# A minibinder against a STAS/SEC14 domain-containing protein from Cytophagales

Target, STAS/SEC14 domain-containing protein, from Cytophagales: MNKLFENEACTTAIFESDHDYLLLKLSGKISFEDYKEVMLLLIEKLQQTNIRQIILNSYDLEYDTPKSRIWFLTTFLYKVQCTLGENLWVAIIRPRNAFQKVAISTLVNLVKSQKFLFEIQFCSSQSDALEWFNKFAIKEK

Starting design, a minibinder: MSEKEERPKRWKRQLAEYYIRESGKGQGITDEHWAQIRKYIKNDQFEKLKKYIEDKKLLSDDEEEKELFEKIIN

This is the structural model for those sequences.
């Protein structure tokens, strides 16, 4: 994997895999500004690479702010639709932290209830995410 | 009338409830507060909702959070 980005606090990172997915890694306690930074960069890197498969690895995420989650729902999702279209596959490794696990699950269920055209799957590992991608992946052109 | 016209209103109500639940954690929101909050949301009374939240100090005074809430209710 090639590291495309990591913030100074080492709480956010983006990696490019040889298997045509991007890995977004969230860990520790993430400020609202660092959250916005990595999420906007993720859109940029998806555009630059033309990759549409994402593993969100939040296993070590301890805290993100309510502002981050609300900004995600009100601003980020709209930007994804406008810039990347609807052909996006997101495998999510949920936080081990019980509170953060509930927080991300609630967020994802809201997204899915609105029939956004993103394909989202909770996976227990990166191995399981790759298996899911192989089963339902869209060939890139 | 149609599902297409009702979906934006339903999303706005869901976001408003989500916002208050997430931003209000640790602020002592009681079941009585929630009953009134849900009533305002159900009736699309978002200006009254905002005033109620402010009067009862149910959310933080963070300016960025206030801007996000304005995006939801507008």
């Amino acid at each position: 994997m090639n590291k495309l980005f990591e913030n100074e606090a080492c709480t956010t990172a983006i990696f490019e895999s040889d298997h045509d997915y991007l890995l977004l890694k969230l860990s520790g306690k993430i400020s609202f500004e660092d959250y916005k930074e990595v999420m906007l960069l993720l859109i940029e890197k998806l555009q630059q690479t033309n990759i549409r498969q994402i593993i969100l690895n939040s296993y070590d995420l301890e805290y993100d702010t309510p502002k981050s989650r609300i900004w995600f729902l009100t601003t980020f999702l709209y930007k994804v639709q406008c810039t990347l279209g609807e052909n996006l596959w997101v495998a999510i490794i949920r936080p081990r932290n019980a509170f953060q696990k509930v927080a991300i699950s609630t967020l994802v269920n809201l997204v899915k209830s609105q029939k956004f055209l993103f394909e989202i799957q909770f996976c227990s590992s990166q191995s399981d995410a790759l298996e899911w991608f192989n089963k339902f992946a869209i060939k890139e052109k | 009338m149609s599902e297409k016209e009702e979906r934006p209103k339903r999303w706005k109500r869901q976001l408003a409830e989500y916002y208050i639940r997430e931003s209000g954690k640790g602020q002592g929101i009681t079941d009585e507060h929630w009953a009134q909050i849900r009533k305002y949301i159900k009736n699309d009374q978002f200006e009254k909702l905002k005033k109620y939240i402010e009067d009862k100090k149910l959310l933080s005074d963070d300016e960025e959070e206030k801007e996000l809430f304005e995006k939801i209710i507008n």

Every structure and every binding outcome here is computed from a modelled interface, not measured.

## Helix 1 and the nearby loops

Trial 1 combines p.Gln14His/p.Lys25Trp/p.Asp62Tyr, one edit in helix 1 of the binder and two in its loops. Annotation for the binder: the combination is predicted to make it bind the target far worse. In the baseline, Gln14 packs against the target's Leu110 and hydrogen-bonds to its Gln114, Lys25 packs against target Phe99, and Asp62 forms a salt bridge with target Lys67. With the edits, the model settles on no reliable placement, so the new contacts are unknown. Losing the negative charge opposite Lys67 may contribute, but the edits are not separated. The baseline stays.

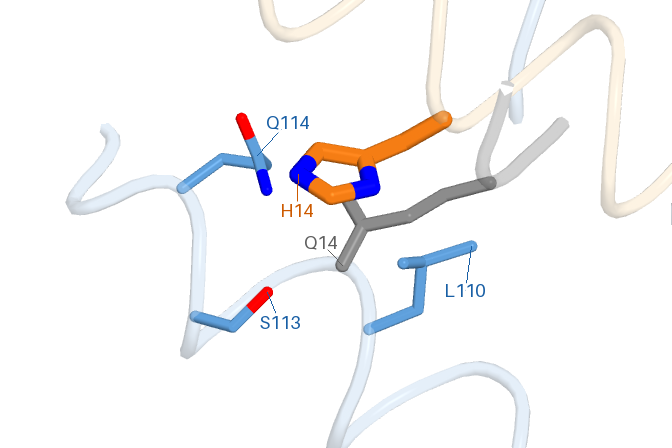
Close-up of p.Gln14His near target residues Leu110, Ser113 and Gln114, with the old side chain in gray, the new one in orange and the target in blue. Throughout, dashed lines are the polar contacts of just the one model drawn; the text goes by what most predictions agree on, which may be fewer bonds.

Trial 2 tests p.Lys4Glu/p.Gln27Lys, in helix 1 and the loop after it. Should both be made, recognition of the target is predicted to improve. Neither residue has a lasting contact with the target before or after the edits. One position gains a negative charge in place of a positive one, and the other gains a positive charge, yet the contacts do not explain the result. Both edits carry forward into the baseline.

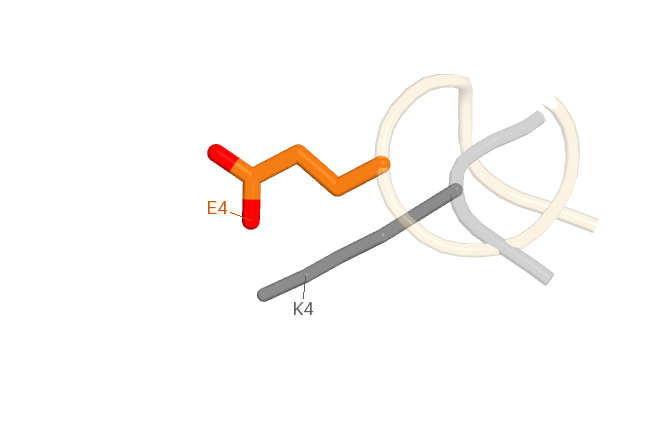
Close-up of p.Lys4Glu, with no target residue close enough to be drawn.

Trial 3 edits two helix 1 residues, p.Tyr18Trp/p.Glu22Gln. Predicted binding affinity following the pair turns out far lower. Baseline Tyr18 hydrogen-bonds to the target's Arg69 and packs against its Arg69, Ile70, Leu73 and Leu110. Glu22 forms a salt bridge with the same Arg69 and packs against Ile70. The edited complex has no dependable modelled pose. Glutamine is polar but uncharged, so a lost charge pairing with Arg69 is a plausible factor, though tryptophan may matter as much. The baseline stays.

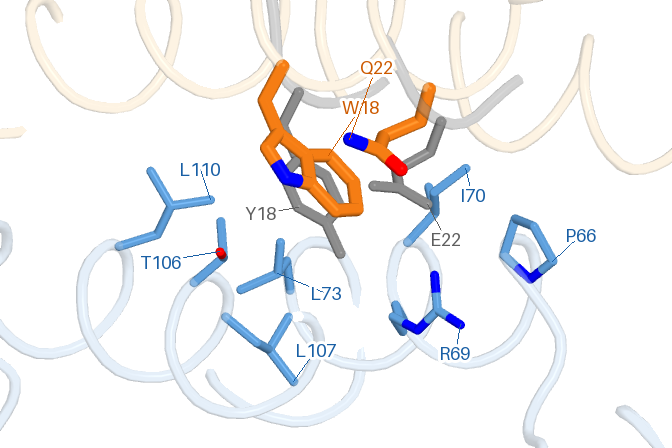
Close-up of p.Tyr18Trp/p.Glu22Gln near target residues Pro66, Arg69, Ile70, Leu73, Thr106, Leu107 and Leu110.

Trial 4 places p.Glu3Asp/p.Arg10Tyr/p.Gln14Arg along helix 1. Judged against the baseline, the set is predicted to confer diminished binding to the target. Residue 3 has no lasting contact either way, and residue 10 gives up only a marginal touch on target Gln114. Arg14 still packs against target Leu110 but lacks glutamine's hydrogen bond to Gln114. Nearby, the binder's Arg7 now sits close to the like-charged Lys115 of the target. The lost hydrogen bond may account for part of the drop. The baseline stays.

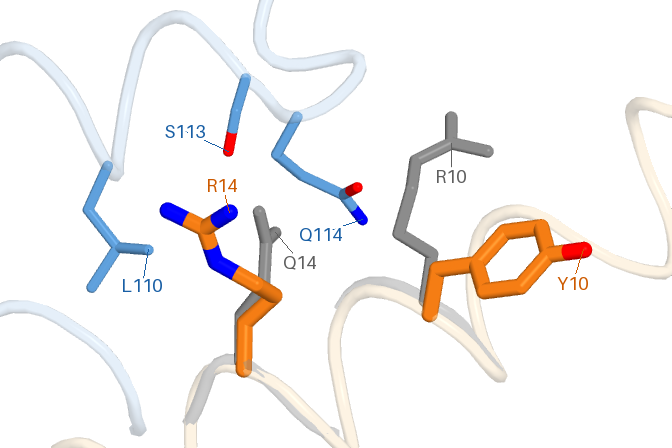
Close-up of p.Gln14Arg/p.Arg10Tyr near target residues Leu110, Ser113 and Gln114.

## Helix 1 and helix 4

Trial 5 spans two helices with p.Leu15Ile/p.Glu64Ile/p.Lys71Glu, the first in helix 1 and the others in helix 4. Annotation for the binder: these edits are predicted to make it bind the target far worse. Ile15 keeps leucine's packing against target Leu73. Ile64 packs against target Phe32 and Lys67, but glutamate's salt bridges with Lys36 and Lys67 are gone, as is its like-charge proximity to Glu33. Glu71 exchanges lysine's hydrogen bond to target Thr75 for a slight touch on Thr74 and Thr75. Elsewhere, Trp11 gains packing on target Leu77, while Tyr18 gains Leu107 and loses Arg69. The missing charge pairs at residue 64 are a likely contributor, not an isolated cause. The baseline stays.

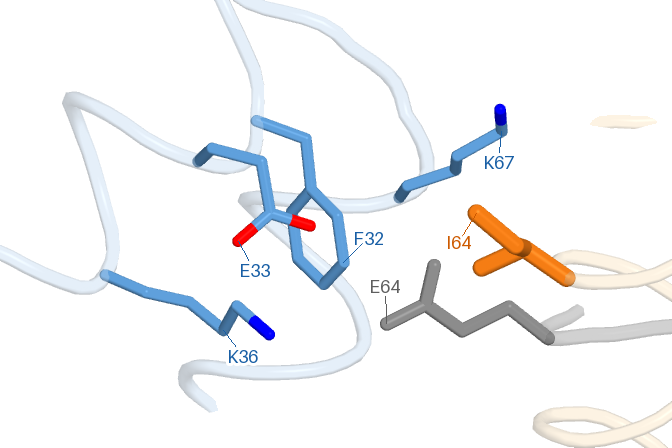
Close-up of p.Glu64Ile near target residues Phe32, Glu33, Lys36 and Lys67.

Trial 6 pairs p.Trp11Thr in helix 1 with p.Asp62Trp in the loop before helix 4. Should both be made, recognition of the target is predicted to deteriorate greatly. Baseline Trp11 packs against the target's Leu73, Leu110, Gln114 and Phe116, and Asp62 forms a salt bridge with its Lys67. The edited design gives no trustworthy pose, so replacement contacts cannot be read. Threonine is much smaller than tryptophan and probably covers less of that largely nonpolar patch, but the loop edit may share the blame. The baseline stays.

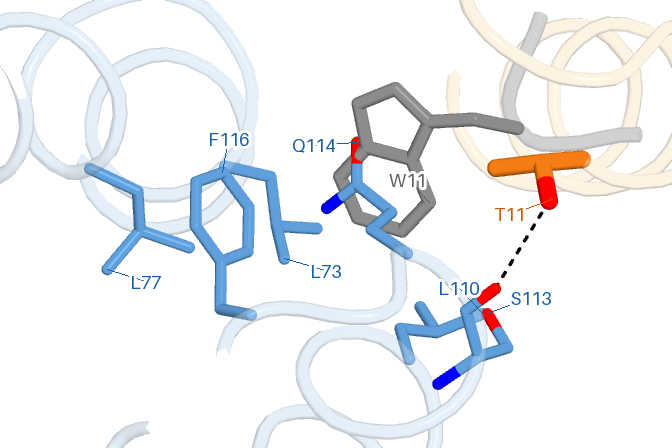
Close-up of p.Trp11Thr near target residues Leu73, Leu77, Leu110, Ser113, Gln114 and Phe116.

Trial 7 changes neighbouring parts of helix 1 through p.Leu15Gly/p.Tyr18His. Predicted binding affinity following the two edits turns out far lower. In the baseline, Leu15 packs against target Leu73, while Tyr18 hydrogen-bonds to target Arg69 and packs against Arg69, Ile70, Leu73 and Leu110. The model cannot place the edited version with confidence. Glycine has no side chain to offer Leu73, which may weaken the nonpolar contact; the effect of histidine is not separated from it. The baseline stays.

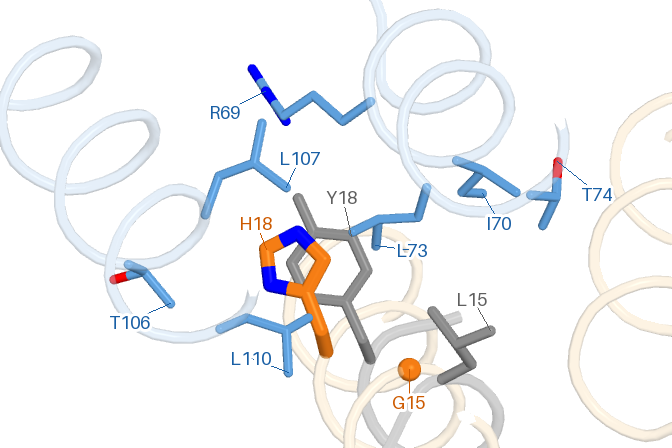
Close-up of p.Tyr18His/p.Leu15Gly near target residues Arg69, Ile70, Leu73, Thr74, Thr106, Leu107 and Leu110.

Trial 8 puts aromatic residues at two helix 1 positions, p.Arg7Phe/p.Glu22Tyr. Judged against the baseline, the pair is predicted to confer greatly diminished binding to the target. Arg7 makes only marginal contact with target Gln114 and Lys115, whereas Phe7 packs against target Thr74 and Tyr78. Glu22 loses its salt bridge with target Arg69 and its packing on Ile70, and Tyr22 packs against Pro66 instead. The binder's Lys71 gains packing on target Thr74, and its Lys25 no longer lies near like-charged Arg69. The added packing evidently does not compensate in the model, perhaps because Arg69 loses a negative partner. The baseline stays.

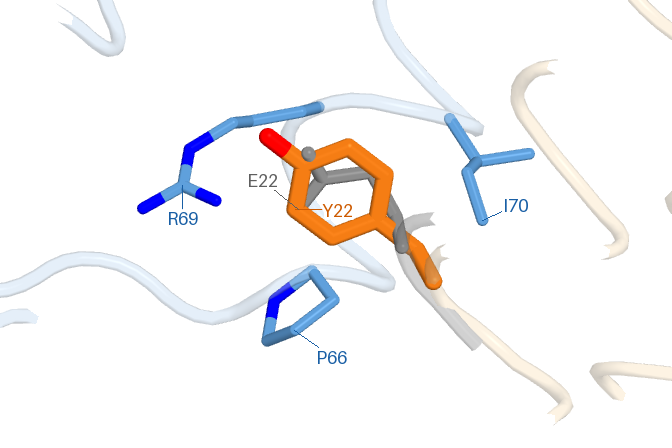
Close-up of p.Glu22Tyr near target residues Pro66, Arg69 and Ile70.

Trial 9 joins p.Gln14Lys in helix 1 to p.Leu68Arg/p.Ile72Met in helix 4. Annotation for the binder: the three edits are predicted to make it bind the target far worse. Baseline Gln14 packs against target Leu110 and hydrogen-bonds to Gln114. Leu68 packs against target Ile70 and Trp71, and Ile72 against Thr74. No edited contact can be trusted, because the pose is uncertain. A charged arginine is probably a poor replacement for leucine beside Ile70 and Trp71, but the other edits could also contribute. The baseline stays.

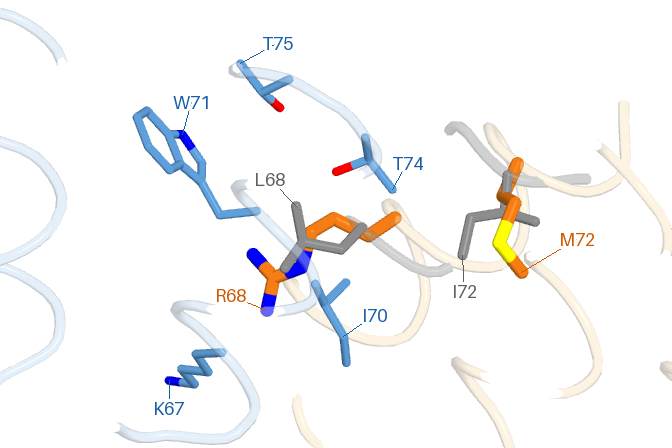
Close-up of p.Leu68Arg/p.Ile72Met near target residues Lys67, Ile70, Trp71, Thr74 and Thr75.

## The Trp11 patch and its surroundings

Trial 10 combines p.Arg7Lys/p.Trp11Leu in helix 1 with p.Asp44Gly in a loop. Should all three be made, recognition of the target is predicted to deteriorate greatly. Arg7 barely reaches target Gln114 and Lys115, and Asp44 has no lasting target contact. Trp11 is the substantial contact, packing against target Leu73, Leu110, Gln114 and Phe116. The edited pose is unreliable. Leucine stays nonpolar but is smaller and not aromatic, so reduced coverage is a reasonable inference. The baseline stays.

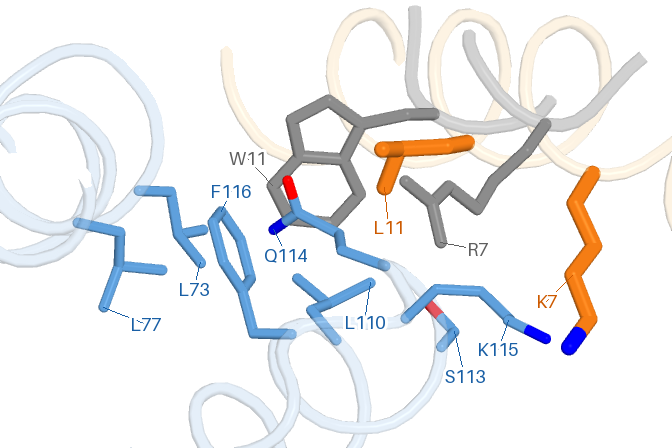
Close-up of p.Trp11Leu/p.Arg7Lys near target residues Leu73, Leu77, Leu110, Ser113, Gln114, Lys115 and Phe116.

Trial 11 keeps both helix 1 positions aromatic with p.Trp11Tyr/p.Tyr19Phe. Predicted binding affinity following these edits turns out lower. The side chain of Tyr11 hydrogen-bonds to the backbone of target Leu73 and still packs against Gln114 and Phe116, but tryptophan's packing on Leu73 and Leu110 disappears. Phe19 packs against target Ile70 just as Tyr19 does. The smaller ring at residue 11 may cost more nonpolar contact than its hydrogen bond returns. The baseline stays.

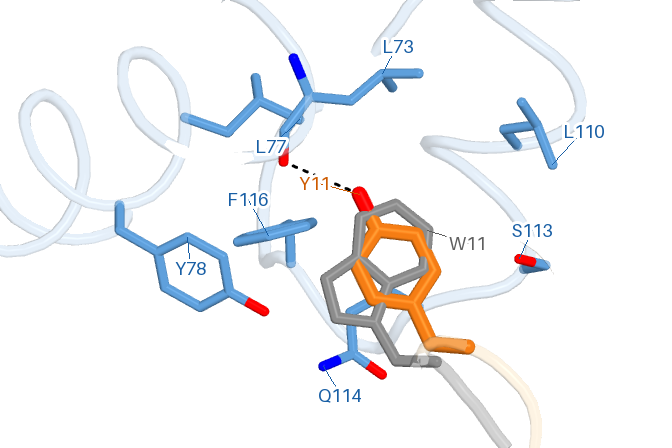
Close-up of p.Trp11Tyr near target residues Leu73, Leu77, Tyr78, Leu110, Ser113, Gln114 and Phe116.

Trial 12 tests p.Arg10Asn in helix 1 with p.Glu64His/p.Lys71His in helix 4. Judged against the baseline, the set is predicted to confer greatly diminished binding to the target. Arg10 only grazes target Gln114. Glu64 packs against target Phe32 and forms salt bridges with Lys36 and Lys67, despite lying near like-charged Glu33; Lys71 hydrogen-bonds to target Thr75. The edited complex lacks a dependable pose. Histidine does not supply glutamate's negative charge, a possible cost beside the two target lysines. The baseline stays.

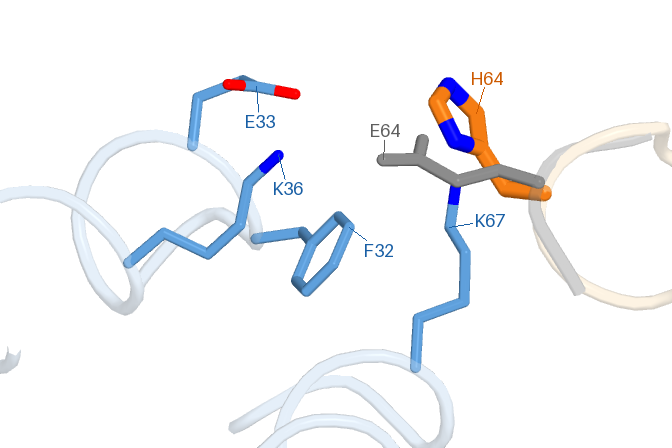
Close-up of p.Glu64His, laid onto the earlier design's pose, near target residues Phe32, Glu33, Lys36 and Lys67.

## The interface and its periphery

Trial 13 spreads p.Pro8Lys/p.Ser23Thr/p.Ser60Asn over helix 1 and the loop before helix 4. Annotation for the binder: this set is predicted to make it bind the target better. Residues 8 and 60 have no lasting target contact before or after. Thr23 gains a faint touch on target Ile70, where serine has none. The unedited Gln14 also gains a hydrogen bond to target Ser113. That bond may help, but the contacts do not show which edit matters. All three edits join the baseline.

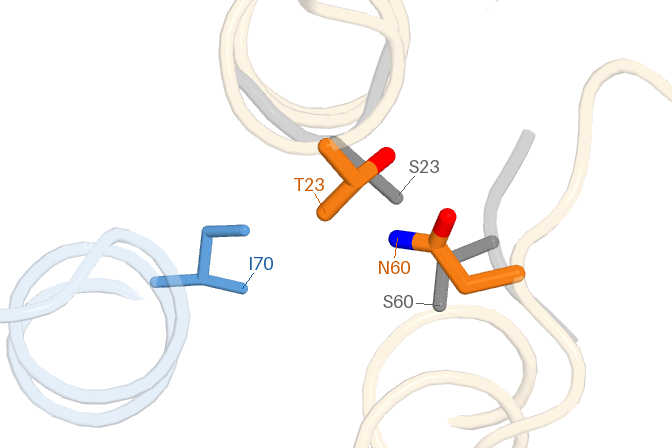
Close-up of p.Ser23Thr/p.Ser60Asn near target residue Ile70.

Trial 14 edits helix 1 with p.Glu3Thr/p.Tyr19Val. Should both be made, recognition of the target is predicted to deteriorate greatly. Residue 3 has no lasting target contact in either version, and Val19 still packs against target Ile70. Other contacts fall away: Gln14 loses its hydrogen bond to target Ser113, and Tyr18 loses both its hydrogen bond to Arg69 and its packing there. Valine is smaller than tyrosine and may support this region less well, although the separate effect of residue 3 is unknown. The baseline stays.

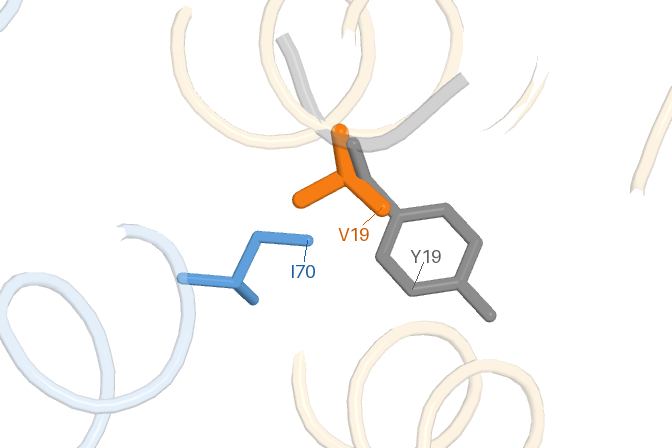
Close-up of p.Tyr19Val near target residue Ile70.

Trial 15 swaps nonpolar residues for other nonpolar residues, p.Leu15Met in helix 1 and p.Leu68Val in helix 4. Predicted binding affinity following the swaps turns out far lower. Baseline Leu15 packs against target Leu73, and Leu68 against Ile70 and Trp71. The model offers no secure pose for the edited pair. Since both replacements remain nonpolar, size or shape is a more likely factor than polarity, but the two positions are not distinguished. The baseline stays.

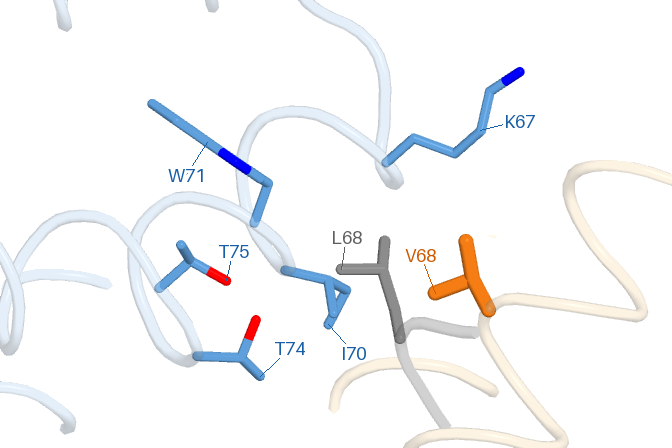
Close-up of p.Leu68Val near target residues Lys67, Ile70, Trp71, Thr74 and Thr75.

Trial 16 makes p.Glu47Gln/p.Ile53Gly in helix 3. Judged against the baseline, the pair is predicted to confer improved binding to the target. Neither position has a lasting target contact before or after. The first edit removes a negative charge and the second a nonpolar side chain, but nothing in the contacts explains the gain. Both edits carry forward.

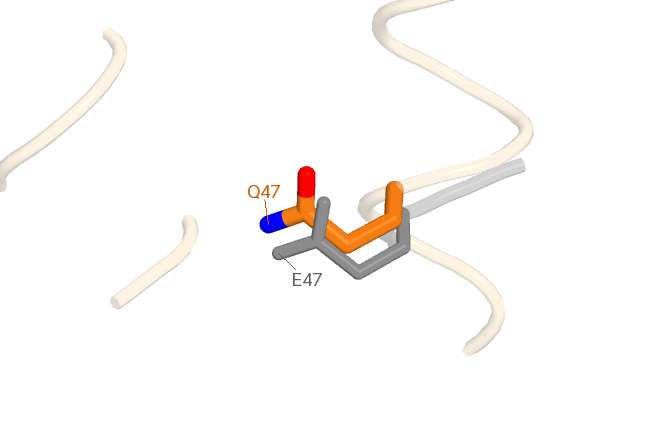
Close-up of p.Glu47Gln, with no target residue close enough to be drawn.

## Helix ends, the loop and the central contacts

Trial 17 combines p.Arg7Asp in helix 1, p.Lys25Tyr in the following loop and p.Lys71Ser in helix 4. Annotation for the binder: the set is predicted to make it bind the target about equally well. Arg7 packs against target Gln114, while Asp7 only skims Gln114 and Lys115. Tyr25 has no lasting contact, which removes lysine's like-charge proximity to target Arg69. Ser71 loses the hydrogen bond to Thr75 and merely touches Thr74. Tyr18 also loses its hydrogen bond to Arg69, but the binder's Glu3 gains a salt bridge with target Lys115. Gains and losses in charge pairing and polar contact may roughly offset each other. The baseline stays.

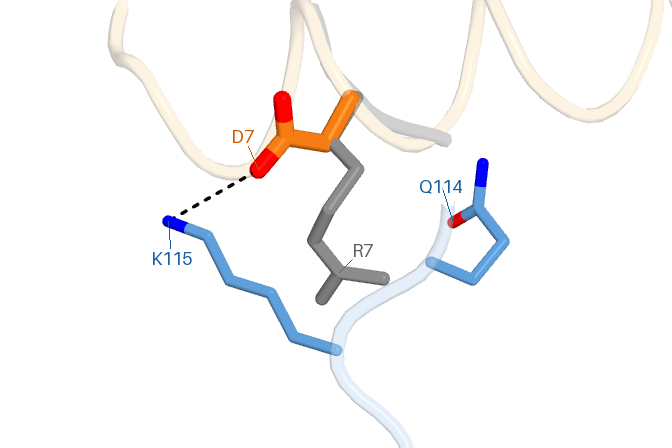
Close-up of p.Arg7Asp near target residues Gln114 and Lys115.

Trial 18 edits helix 4 with p.Glu64Arg/p.Leu68Gln. Should both be made, recognition of the target is predicted to deteriorate greatly. Glu64 packs against target Phe32 and pairs with Lys67, though it lies near like-charged Glu33. Arg64 only packs against Lys67. Leu68 packs against target Lys67, Ile70 and Trp71; Gln68 keeps Ile70 and uses its side chain to hydrogen-bond to the backbone of Lys67. Lys71 gains packing on target Thr74. Placing a positive arginine against positive Lys67 is probably unfavorable, but the glutamine edit may also weigh on the result. The baseline stays.

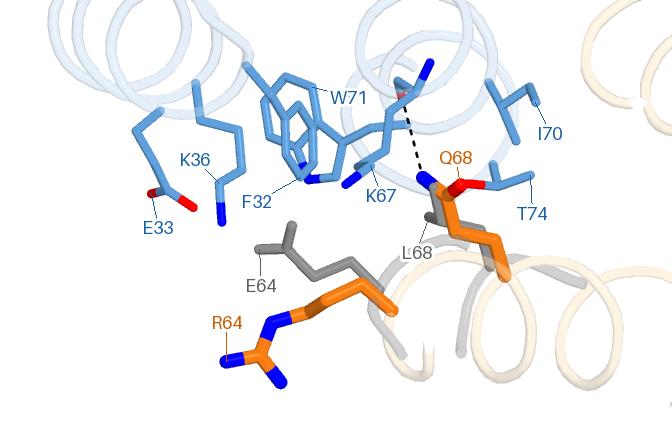
Close-up of p.Leu68Gln/p.Glu64Arg near target residues Phe32, Glu33, Lys36, Lys67, Ile70, Trp71 and Thr74.

Trial 19 joins p.Trp11Tyr in helix 1 to p.Gln47Lys in helix 3 and p.Asn60Lys in the loop before helix 4. Predicted binding affinity following the set turns out far lower. Trp11 packs against target Leu73, Leu110 and Gln114. Tyr11 keeps Gln114, adds Tyr78 and hydrogen-bonds through its side chain to the backbone of Leu73, but loses packing on Leu73 and Leu110. Residues 47 and 60 have no lasting target contact in either version. Less nonpolar coverage by the smaller tyrosine is a plausible factor, although the two added lysines cannot be excluded. The baseline stays.

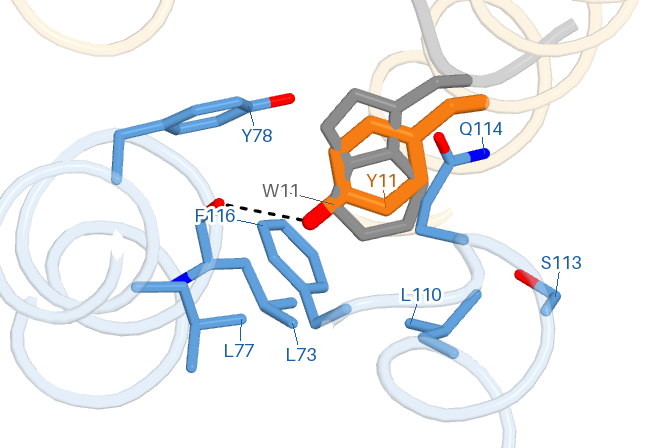
Close-up of p.Trp11Tyr near target residues Leu73, Leu77, Tyr78, Leu110, Ser113, Gln114 and Phe116.

The overall best is therefore the design from trial 16. It carries p.Lys4Glu/p.Pro8Lys/p.Ser23Thr/p.Gln27Lys/p.Glu47Gln/p.Ile53Gly/p.Ser60Asn and is predicted to bind far better than the starting design.

Best design: MSEEEERKKRWKRQLAEYYIRETGKGKGITDEHWAQIRKYIKNDQFQKLKKYGEDKKLLNDDEEEKELFEKIIN

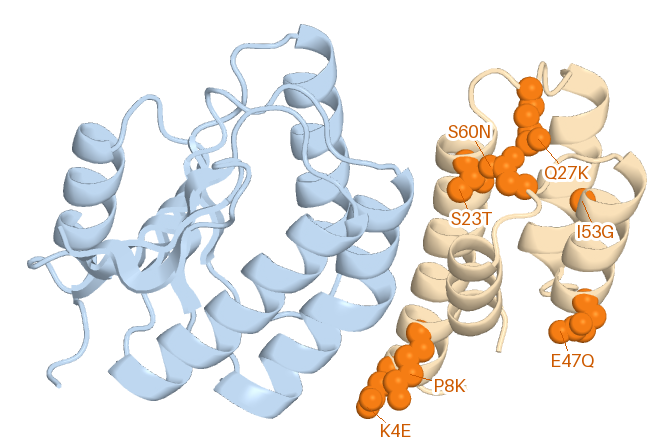
The whole final complex, with the target in pale blue, the binder in pale orange and the side chains that differ from the start as orange spheres.

## What this target wants from a binder

The predictions favor a nonpolar, partly aromatic face on helix 1. Trp11 covers target Leu73 and Leu110, Leu15 meets Leu73, and Tyr18 and Tyr19 meet Ile70, with Tyr18 also reaching Arg69. On helix 4, Leu68 serves Ile70 and Trp71. Every tested replacement at these positions belongs to a set with a worse prediction, including conservative ones, but none is tested alone.

The predictions also favor negative side chains facing the target's positive residues: Glu22 toward Arg69, and Asp62 and Glu64 toward Lys67. Neutral or positive replacements there appear only in sets that fare far worse. Gln14 suits a mixed site, packing on Leu110 while hydrogen-bonding nearby; histidine, arginine and lysine all appear in weaker sets. Ile72 packs on Thr74, but its one test is confounded by other edits.

Arg7, Lys25 and Lys71 look more adjustable, since changing them together to aspartate, tyrosine and serine leaves predicted binding about the same. That tolerance is not general: other replacements at each of these positions occur in sets that fare far worse.

What to avoid, on these predictions, is shrinking the nonpolar contacts, placing charge at Leu68, or removing the acids that face Lys67 and Arg69. The predicted gains come instead from keeping those contacts and editing residues with little or no target contact. Why those edits help remains unexplained, and lack of contact is no guarantee of tolerance.